# Fitting a minibinder to a short chain dehydrogenase

An arginine on a loop of the target, a short chain dehydrogenase, forms salt bridges with two glutamates of the starting minibinder. Nearby, a binder strand pairs with a target strand, and binder helices rest against largely nonpolar surfaces. All structures and outcomes here come from a prediction model, and real binding may differ.

Target: MIGLYQPGYGVYAATKAAVEAMTHILAKELGSRRITVNAVAPGPVETRLFLEGKSEQQVRAIAAMNPFGRLGQPDDIAGIVAFLTGRDGGWVNGQVIRANGGVV

Starting binder: PNINVVIVAFESLEAKEAEKDPLAKAAREYAEEGKLIFFQVNSLEKVLRVYEKALEEVEKLEEEGEGEVRVVDIDEENQ

This is the structural model for those sequences.
Amino acid sequence: MIGLYQPGYGVYAATKAAVEAMTHILAKELGSRRITVNAVAPGPVETRLFLEGKSEQQVRAIAAMNPFGRLGQPDDIAGIVAFLTGRDGGWVNGQVIRANGGVV
Amino acid sequence: PNINVVIVAFESLEAKEAEKDPLAKAAREYAEEGKLIFFQVNSLEKVLRVYEKALEEVEKLEEEGEGEVRVVDIDEENQ
């Protein structure tokens, strides 16, 4: 989430902070019921909505900021969701996982 | 854990059509028939409603007792 604390992004930053607080608190409240609560914060992901209104040059510039030189794909994030819901992910709880290829 | 709640915060506040979102679709395809409650939030209003909605969806999923992937569209709660 590059630029989270930039001018003009106040509501966006507040929204992210709210997700973080709620995730942590819900996990604590629901833990005794054997329920996990996590959030995933993806970076730029190649979707129709992300691409709309951007030139190819703008998209390439965003991709170039990533250590992998590319945008994320929906499958890059879905794998984390699958892990969190599988038997191996049960100890991950109350966490906000930034899954963005290292851009932040 | 019997139920997993995963919240995905969208990058853009202009994200729409949550049920058609490729990320939610991919998450459903990758999440087996375990118990998953999946939220997509792109506004502060939606985040505030997630807290109460999450508790409601947990109760429904526990009562039904079967593995399901629930993608929750908070805006459709009003219909």
């Amino acid at each position: 989430m590059i630029g989270l604390y930039q001018p003009g992004y106040g509501v966006y930053a507040a929204t992210k902070a709210a997700v973080e607080a709620m995730t942590h608190i819900l996990a604590k409240e629901l833990g005794s019921r054997r329920i996990t609560v996590n959030a995933v914060a993806p970076g730029p992901v190649e979707t129709r909505l992300f691409l709309e209104g951007k030139s190819e040059q703008q998209v390439r510039a965003i991709a170039a900021m990533n250590p992998f030189g590319r945008l994320g794909q929906p499958d890059d994030i879905a794998g984390i969701v699958a892990f969190l819901t599988g038997r191996d992910g049960g100890w991950v709880n109350g966490q906000v996982i930034r899954a963005n290829g290292g851009v932040v | 854990p019997n139920i997993n709640v995963v919240i995905v915060a969208f990058e853009s506040l202009e994200a729409k059509e949550a049920e058609k979102d490729p990320l939610a679709k991919a998450a459903r395809e990758y999440a087996e028939e375990g118990k998953l409650i999946f939220f997509q939030v792109n506004s502060l209003e939606k985040v505030l409603r997630v807290y109460e909605k999450a508790l409601e969806e947990v109760e429904k999923l526990e009562e039904e007792g079967e593995g399901e992937v629930r993608v929750v569209d908070i805006d459709e709660e009003n219909q």

Each candidate makes swaps in the parent sequence, the best binder so far, and is compared with it. Swapped residues are always the binder's, and the residues they touch are the target's.

## Candidate 1

In the first strand, Val5 pairs with target Thr36 and Asn38 and touches Val37, while Val6 meets Val81 and Leu84. Do Val5 to His and Val6 to Leu help or hurt?

Prediction: They hurt, leaving no reliable pose. Polar histidine may suit Val37 poorly, though neither swap is tested alone.

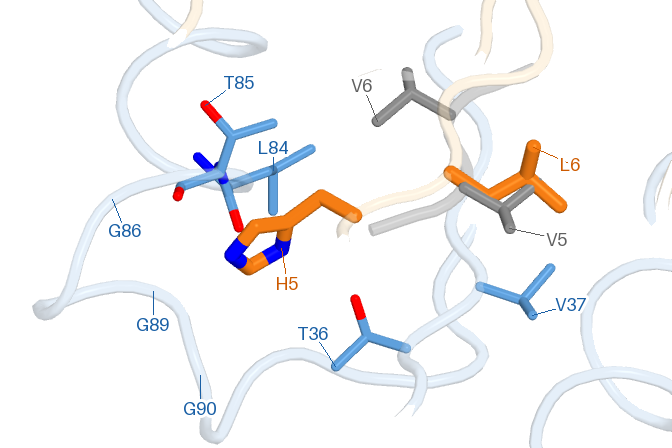
Val5 to His and Val6 to Leu, overlaid on the parent's pose near target Thr36, Val37 and Leu84, with old side chains gray, new ones orange and target residues blue. Only one of the repeated predictions is pictured each time, with dashes for its possible hydrogen bonds; the text counts only contacts that most of the models share.

## Candidate 2

Helical Ala27 grazes target Ala78 and Val81, and Val58 rests on Ile35. A quick check on Ala27 to Met with Val58 to Thr: gain, loss or wash?

Prediction: A wash. Met27 packs against both neighbors and Thr58 keeps Ile35, but lost contacts with target Leu84 and Thr47 may offset the extra packing.

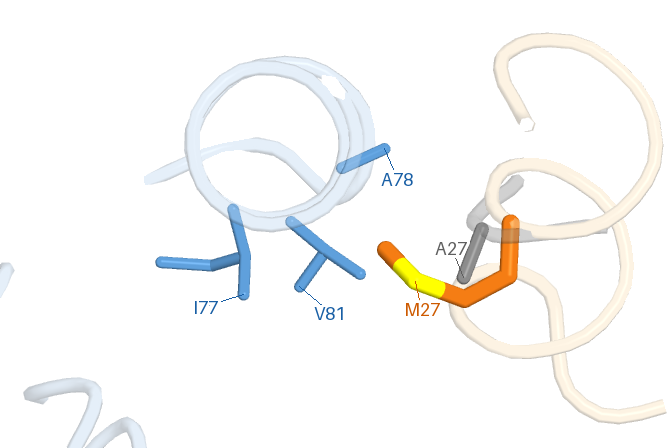
Ala27 to Met beside target Ile77, Ala78 and Val81.

## Candidate 3

Loop residue Ala31 brushes target Thr85, and Val58 sits against Ile35. What would you expect Ala31 to Leu and Val58 to Tyr to do to binding?

Prediction: Probably weaken it, and the pose becomes uncertain. Position 58 accepts valine-sized threonine, so a ring may be too large, but Leu31 could also be responsible.

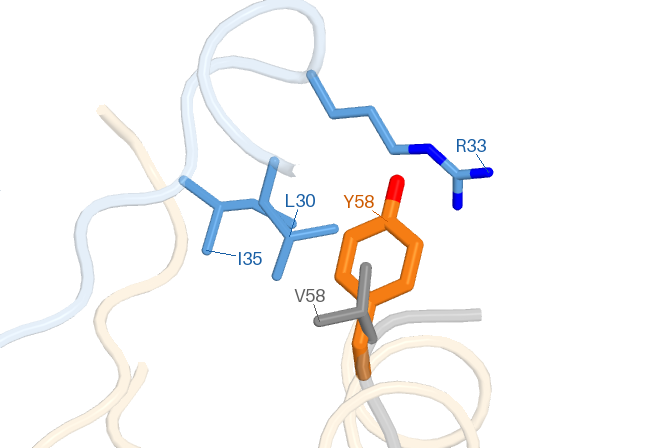
Val58 to Tyr beside target Leu30, Arg33 and Ile35.

## Candidate 4

Asn2 makes a backbone hydrogen bond with target Arg34, strand residue Ala9 contacts Lys16 and Val40, and Ala15 skims Leu49. Any penalty from Asn2 to Asp, Ala9 to Asn and Ala15 to Gly?

Prediction: None, and no bonus either. Asp2 adds a salt bridge to Arg34, Asn9 trades Lys16 for Val19, and Gly15 makes no lasting contact. Packing lost elsewhere may cancel the new charge pair.

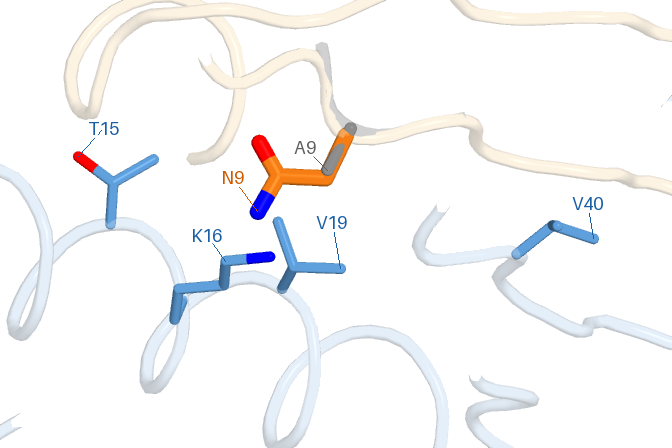
Ala9 to Asn among target Lys16, Val19 and Val40.

## Candidate 5

Phe10's backbone bonds to target Lys16, and Leu23, in the first helix, meets Pro74 and Ile77. Do Phe10 to Tyr and Leu23 to Ile strengthen predicted binding?

Prediction: No, it roughly matches the parent's. Tyr10 exchanges the Lys16 bond for packing on Pro42, and Ile23 adds Val45. Both swaps largely preserve the chemistry, which may explain the tie.

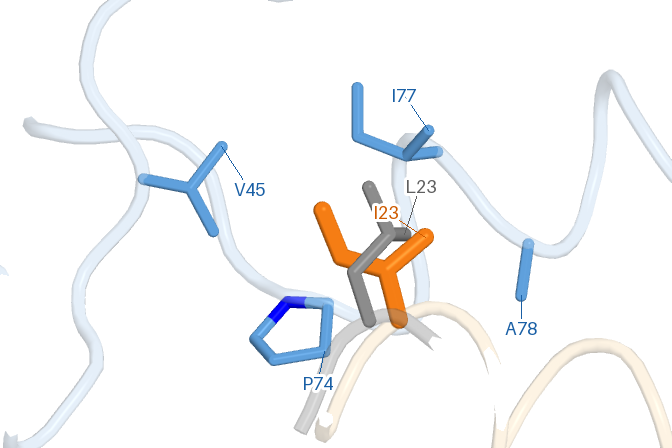
Leu23 to Ile beside target Val45, Pro74 and Ile77.

## Candidate 6

Ala15 lightly touches target Leu49, and Leu44, in the second helix, bonds through its backbone to Thr15. Do Ala15 to Ser and Leu44 to Ala help or hurt?

Prediction: Neither. Both contacts persist, plausibly because one is marginal and the other needs no particular side chain.

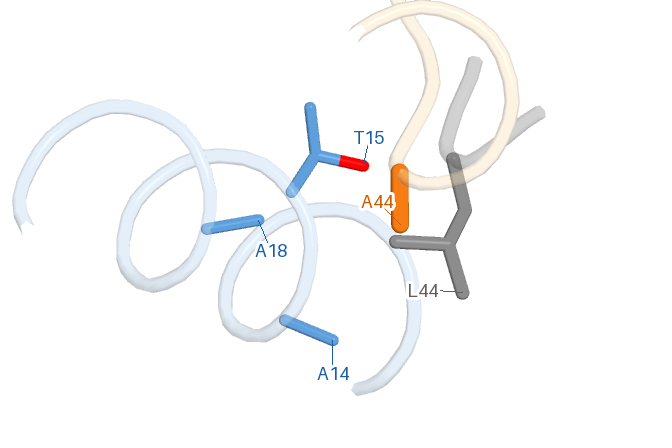
Leu44 to Ala near target Ala14, Thr15 and Ala18.

## Candidate 7

Strand residue Asn4 hydrogen bonds to target Thr36 and Leu84 and touches Thr85. Val6 meets Val81 and Leu84, and Leu23 meets Pro74 and Ile77. Gain, loss or wash for Asn4 to Glu, Val6 to Leu and Leu23 to Ala?

Prediction: A loss, with no dependable pose. Glu4 may bury a charge and Ala23 may leave a nonpolar gap, but their effects cannot be separated from Leu6's.

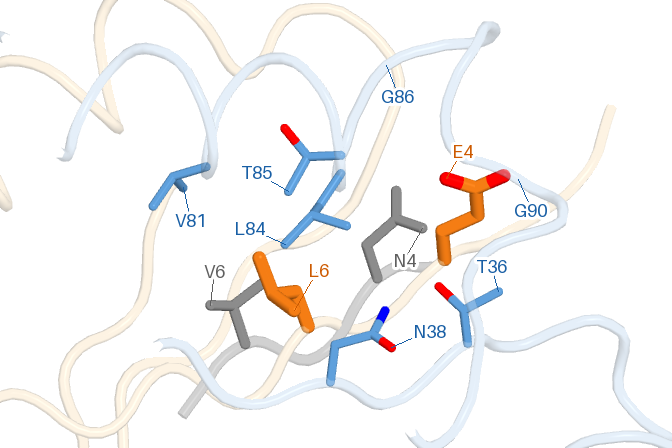
Asn4 to Glu and Val6 to Leu near target Thr36, Leu84 and Thr85.

## Candidate 8

Asn4 bonds to target Thr36 and Leu84, while loop residue Ser43 grazes Thr15. How would you expect Asn4 to Leu and Ser43 to Tyr to affect binding?

Prediction: Probably weaken it greatly. No pose is convincing. Leucine cannot make asparagine's side-chain hydrogen bonds, though Tyr43 crowding the target helix is just as plausible a cause.

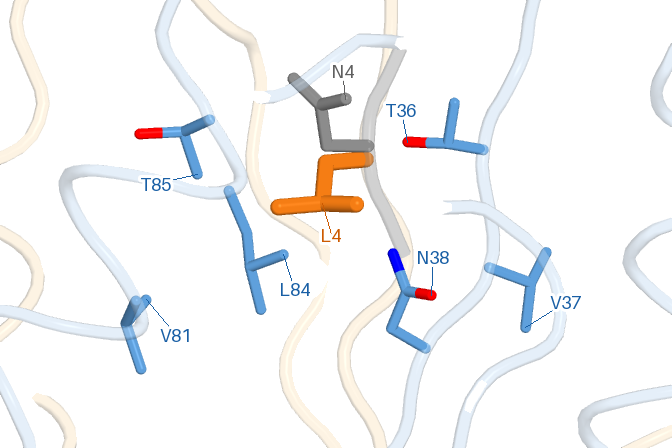
Asn4 to Leu near target Thr36, Leu84 and Thr85.

## Candidate 9

Pro1 touches target Thr36 and Gly90. Ile7 pairs with Asn38 and Val40 and covers Ala39, and Leu36, in the second strand, meets Val81 and Thr85. Any penalty from Pro1 to Ser, Ile7 to Ser and Leu36 to Ser?

Prediction: Yes, a large one, and the binder finds no clear placement. Small polar serines at 7 and 36 probably strip away nonpolar packing.

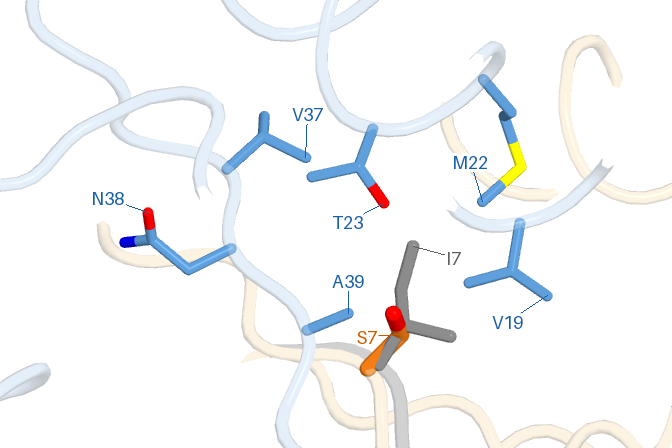
Ile7 to Ser near target Val19, Met22 and Ala39.

## Candidate 10

Val5 rests on target Val37, Leu23 on Pro74 and Ile77, and loop residue Tyr30 on Asp75, Ala78 and Ala82. Do Val5 to Asn, Leu23 to Glu and Tyr30 to Phe strengthen predicted binding?

Prediction: No, it weakens, and the pose is unreliable. Polar groups at 5 and 23 would face hydrocarbon, a likely mismatch.

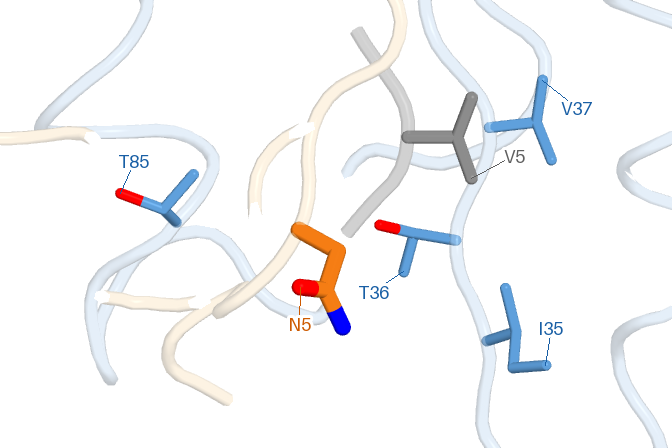
Val5 to Asn, overlaid on the parent's pose near target Ile35, Thr36 and Val37.

## Candidate 11

In the second helix, Val47 meets target Ala18 and Val19, and Glu62 forms a salt bridge with Arg33. Do Val47 to Trp and Glu62 to Tyr help or hurt?

Prediction: They hurt, and no trustworthy pose emerges. Tryptophan may overfill the space between helices, while tyrosine cannot supply the charge pair.

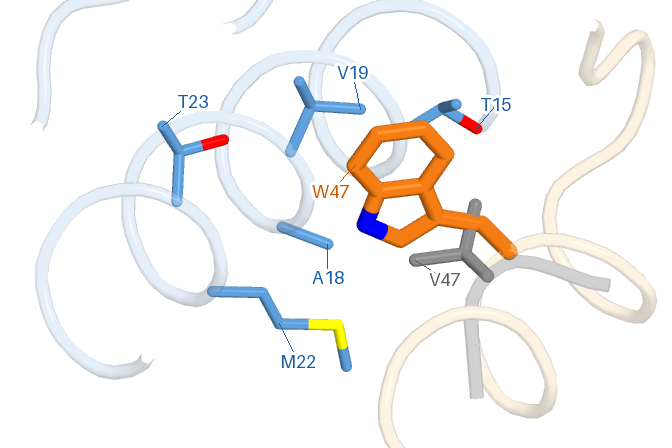
Val47 to Trp beside target Ala18, Val19 and Met22.

## Candidate 12

Phe10 and Glu11 bond through their backbones to target Lys16 and Tyr12, respectively. Glu11 also touches Gly43, and Ala31 brushes Thr85. Gain, loss or wash for Phe10 to Arg, Glu11 to Val and Ala31 to Glu?

Prediction: A loss, without a settled pose. The swaps bring positive charge near Lys16, which may be unfavorable, but the cause is unresolved.

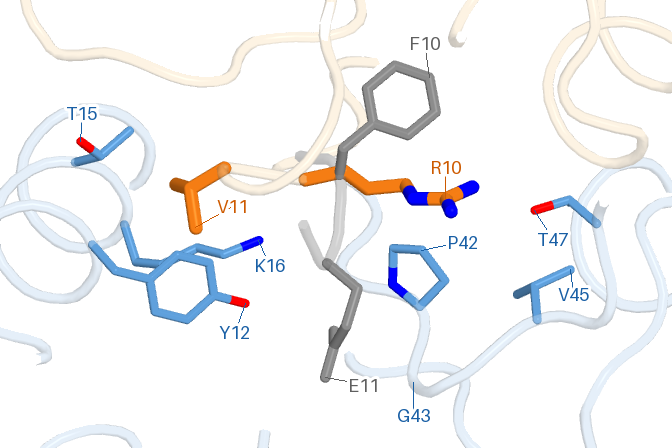
Phe10 to Arg and Glu11 to Val, overlaid on the parent's pose near target Tyr12, Lys16 and Pro42.

## Candidate 13

Pro1 touches target Thr36 and Gly90, while Ala9 contacts Lys16 and pairs with Val40. What do you expect Pro1 to Ser and Ala9 to Leu to do to binding?

Prediction: Probably strengthen it, so this becomes the parent sequence. Leu9 keeps the pairing and packs against Tyr12 and Lys16, whereas Ser1 only grazes Arg34. Binder Phe38 gains target Val81, and Asn2 loses its backbone bond. Leucine may fill space that alanine leaves empty, though the swaps are tested together.

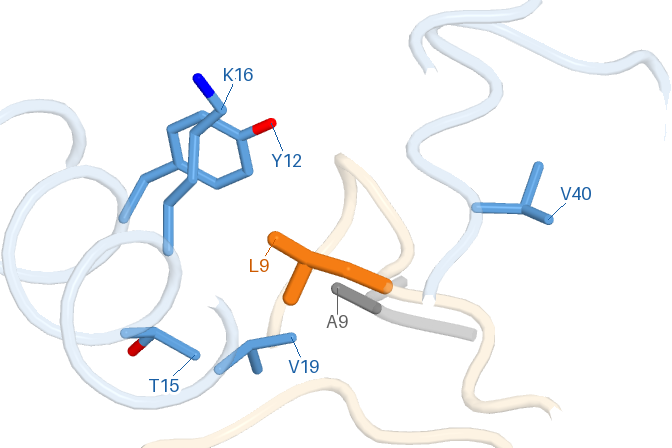
Ala9 to Leu among target Tyr12, Lys16 and Val40.

## Candidate 14

In the first helix, Glu19 has no lasting contact, Pro22 touches target Pro74, and Leu23 meets Pro74 and Ile77. Any penalty from Glu19 to Gln, Pro22 to Ile and Leu23 to Phe?

Prediction: None; it is a bonus, and all three swaps carry forward. Gln19 bonds to the backbone of Gly43 and touches Val45. Ile22 covers Thr47, Pro74 and Ile77, and Phe23 reaches Pro42, Ile77 and Val81. Binder Glu14 also gains a salt bridge to target Lys54. Fuller coverage of this nonpolar patch is a likely reason.

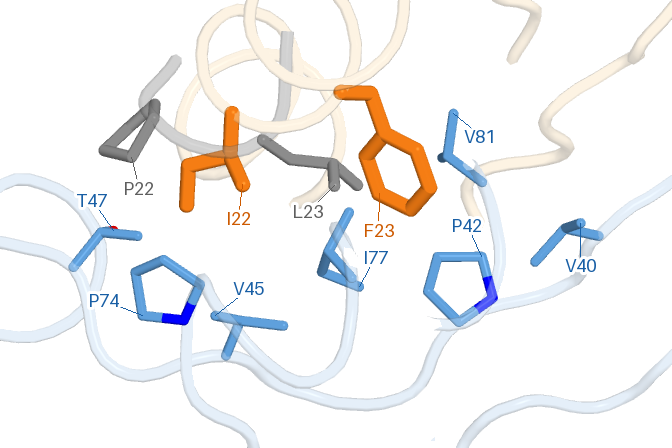
Pro22 to Ile and Leu23 to Phe near target Pro42, Pro74, Ile77 and Val81.

## Candidate 15

Ile7 pairs with the target strand and covers Ala39, Glu14 bridges to Lys54, and helical Leu55 skims Leu26 and Leu30. Do Ile7 to Leu, Glu14 to Asp and Leu55 to Tyr strengthen predicted binding?

Prediction: No, it weakens sharply. Leu7 keeps its contacts, and Tyr55 bonds to Glu29 and packs on Leu30. Asp14, perhaps too short, loses Lys54, and binder Leu9, Phe10 and Ala18 each lose a contact. These shifts do not fully explain so large a drop.

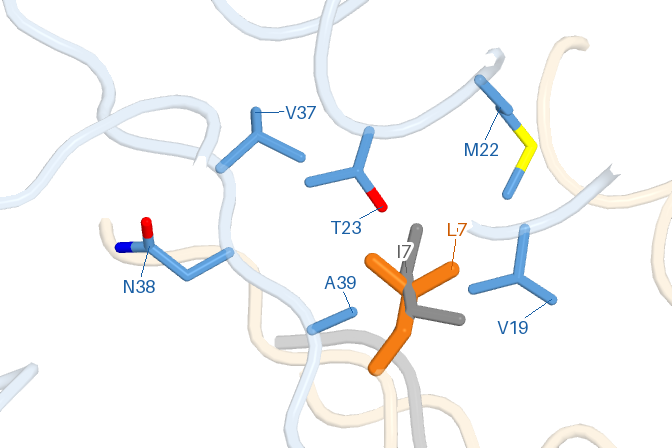
Ile7 to Leu near target Met22, Asn38 and Ala39.

## Candidate 16

Asn4 now bonds to target Thr36 and touches Thr85, while Val6 only brushes Asn38, Val40, Leu84 and Thr85. Do Asn4 to Phe and Val6 to Leu help or hurt?

Prediction: They help, giving a new parent sequence. Phe4 lies against Thr36, Thr85 and Gly86, and Leu6 against Ala39, Val40, Leu84 and Thr85. Binder Glu33 gains a salt bridge to target Arg87. Added packing seems to outweigh the lost hydrogen bond. Leu6 also appears in candidates 1 and 7, so its value may depend on the accompanying swaps.

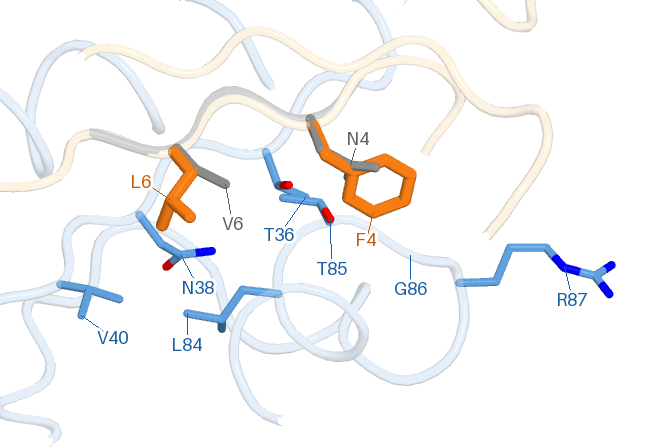
Asn4 to Phe and Val6 to Leu near target Thr36, Val40, Leu84 and Thr85.

## Candidate 17

Ile3 pairs with the target strand and touches Ile35, Glu33 bridges to Arg87, and Val47 meets Ala18, Val19 and Met22. Gain, loss or wash for Ile3 to Met, Glu33 to Tyr and Val47 to Met?

Prediction: A loss. Met3 keeps its contacts, but Tyr33 leaves Arg87, Met47 loses Ala18, and binder Phe4 and Leu6 shed some packing. The missing charge pair and looser fit may both contribute.

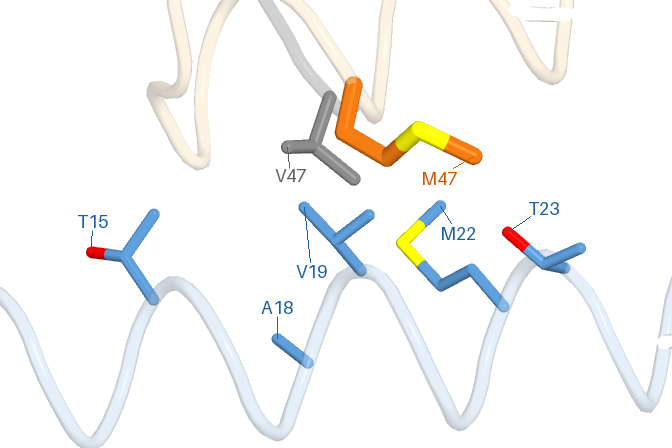
Val47 to Met beside target Ala18, Val19 and Met22.

## What the target wants

The best design is candidate 16, which combines its swaps with those of candidates 13 and 14. It has a confidently modelled interface and is predicted to bind far better than the start.

Final binder: SNIFVLIVLFESLEAKEAQKDIFAKAAREYAEEGKLIFFQVNSLEKVLRVYEKALEEVEKLEEEGEGEVRVVDIDEENQ

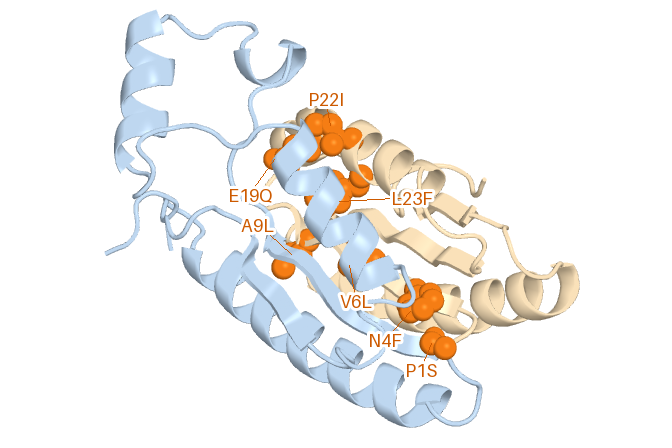
The final complex, with the target pale blue, the binder pale orange and side chains that differ from the start as orange spheres.

The predictions favor a binder strand whose backbone pairs with target Arg34, Thr36, Asn38 and Val40. Its side chains are nonpolar: Ile3, Val5 and Ile7, with Phe4 and Leu6 toward target Thr85 and Leu9 against Tyr12 and Lys16. In the first helix, they favor large nonpolar residues at 22 and 23 over target Ile77 and its neighbors, with Gln19 bonding to Gly43. Compact side chains suit binder positions 47 and 58. Binder glutamates supply the charge pairs: 14 with target Lys54, 33 with Arg87, and 59 and 62 with Arg33.

The predictions disfavor polar residues at binder positions 5, 7, 23 and 36, shrinking 23, enlarging 47 or 58, and removing salt bridges. Because every candidate combines swaps, these preferences for individual positions remain inferences.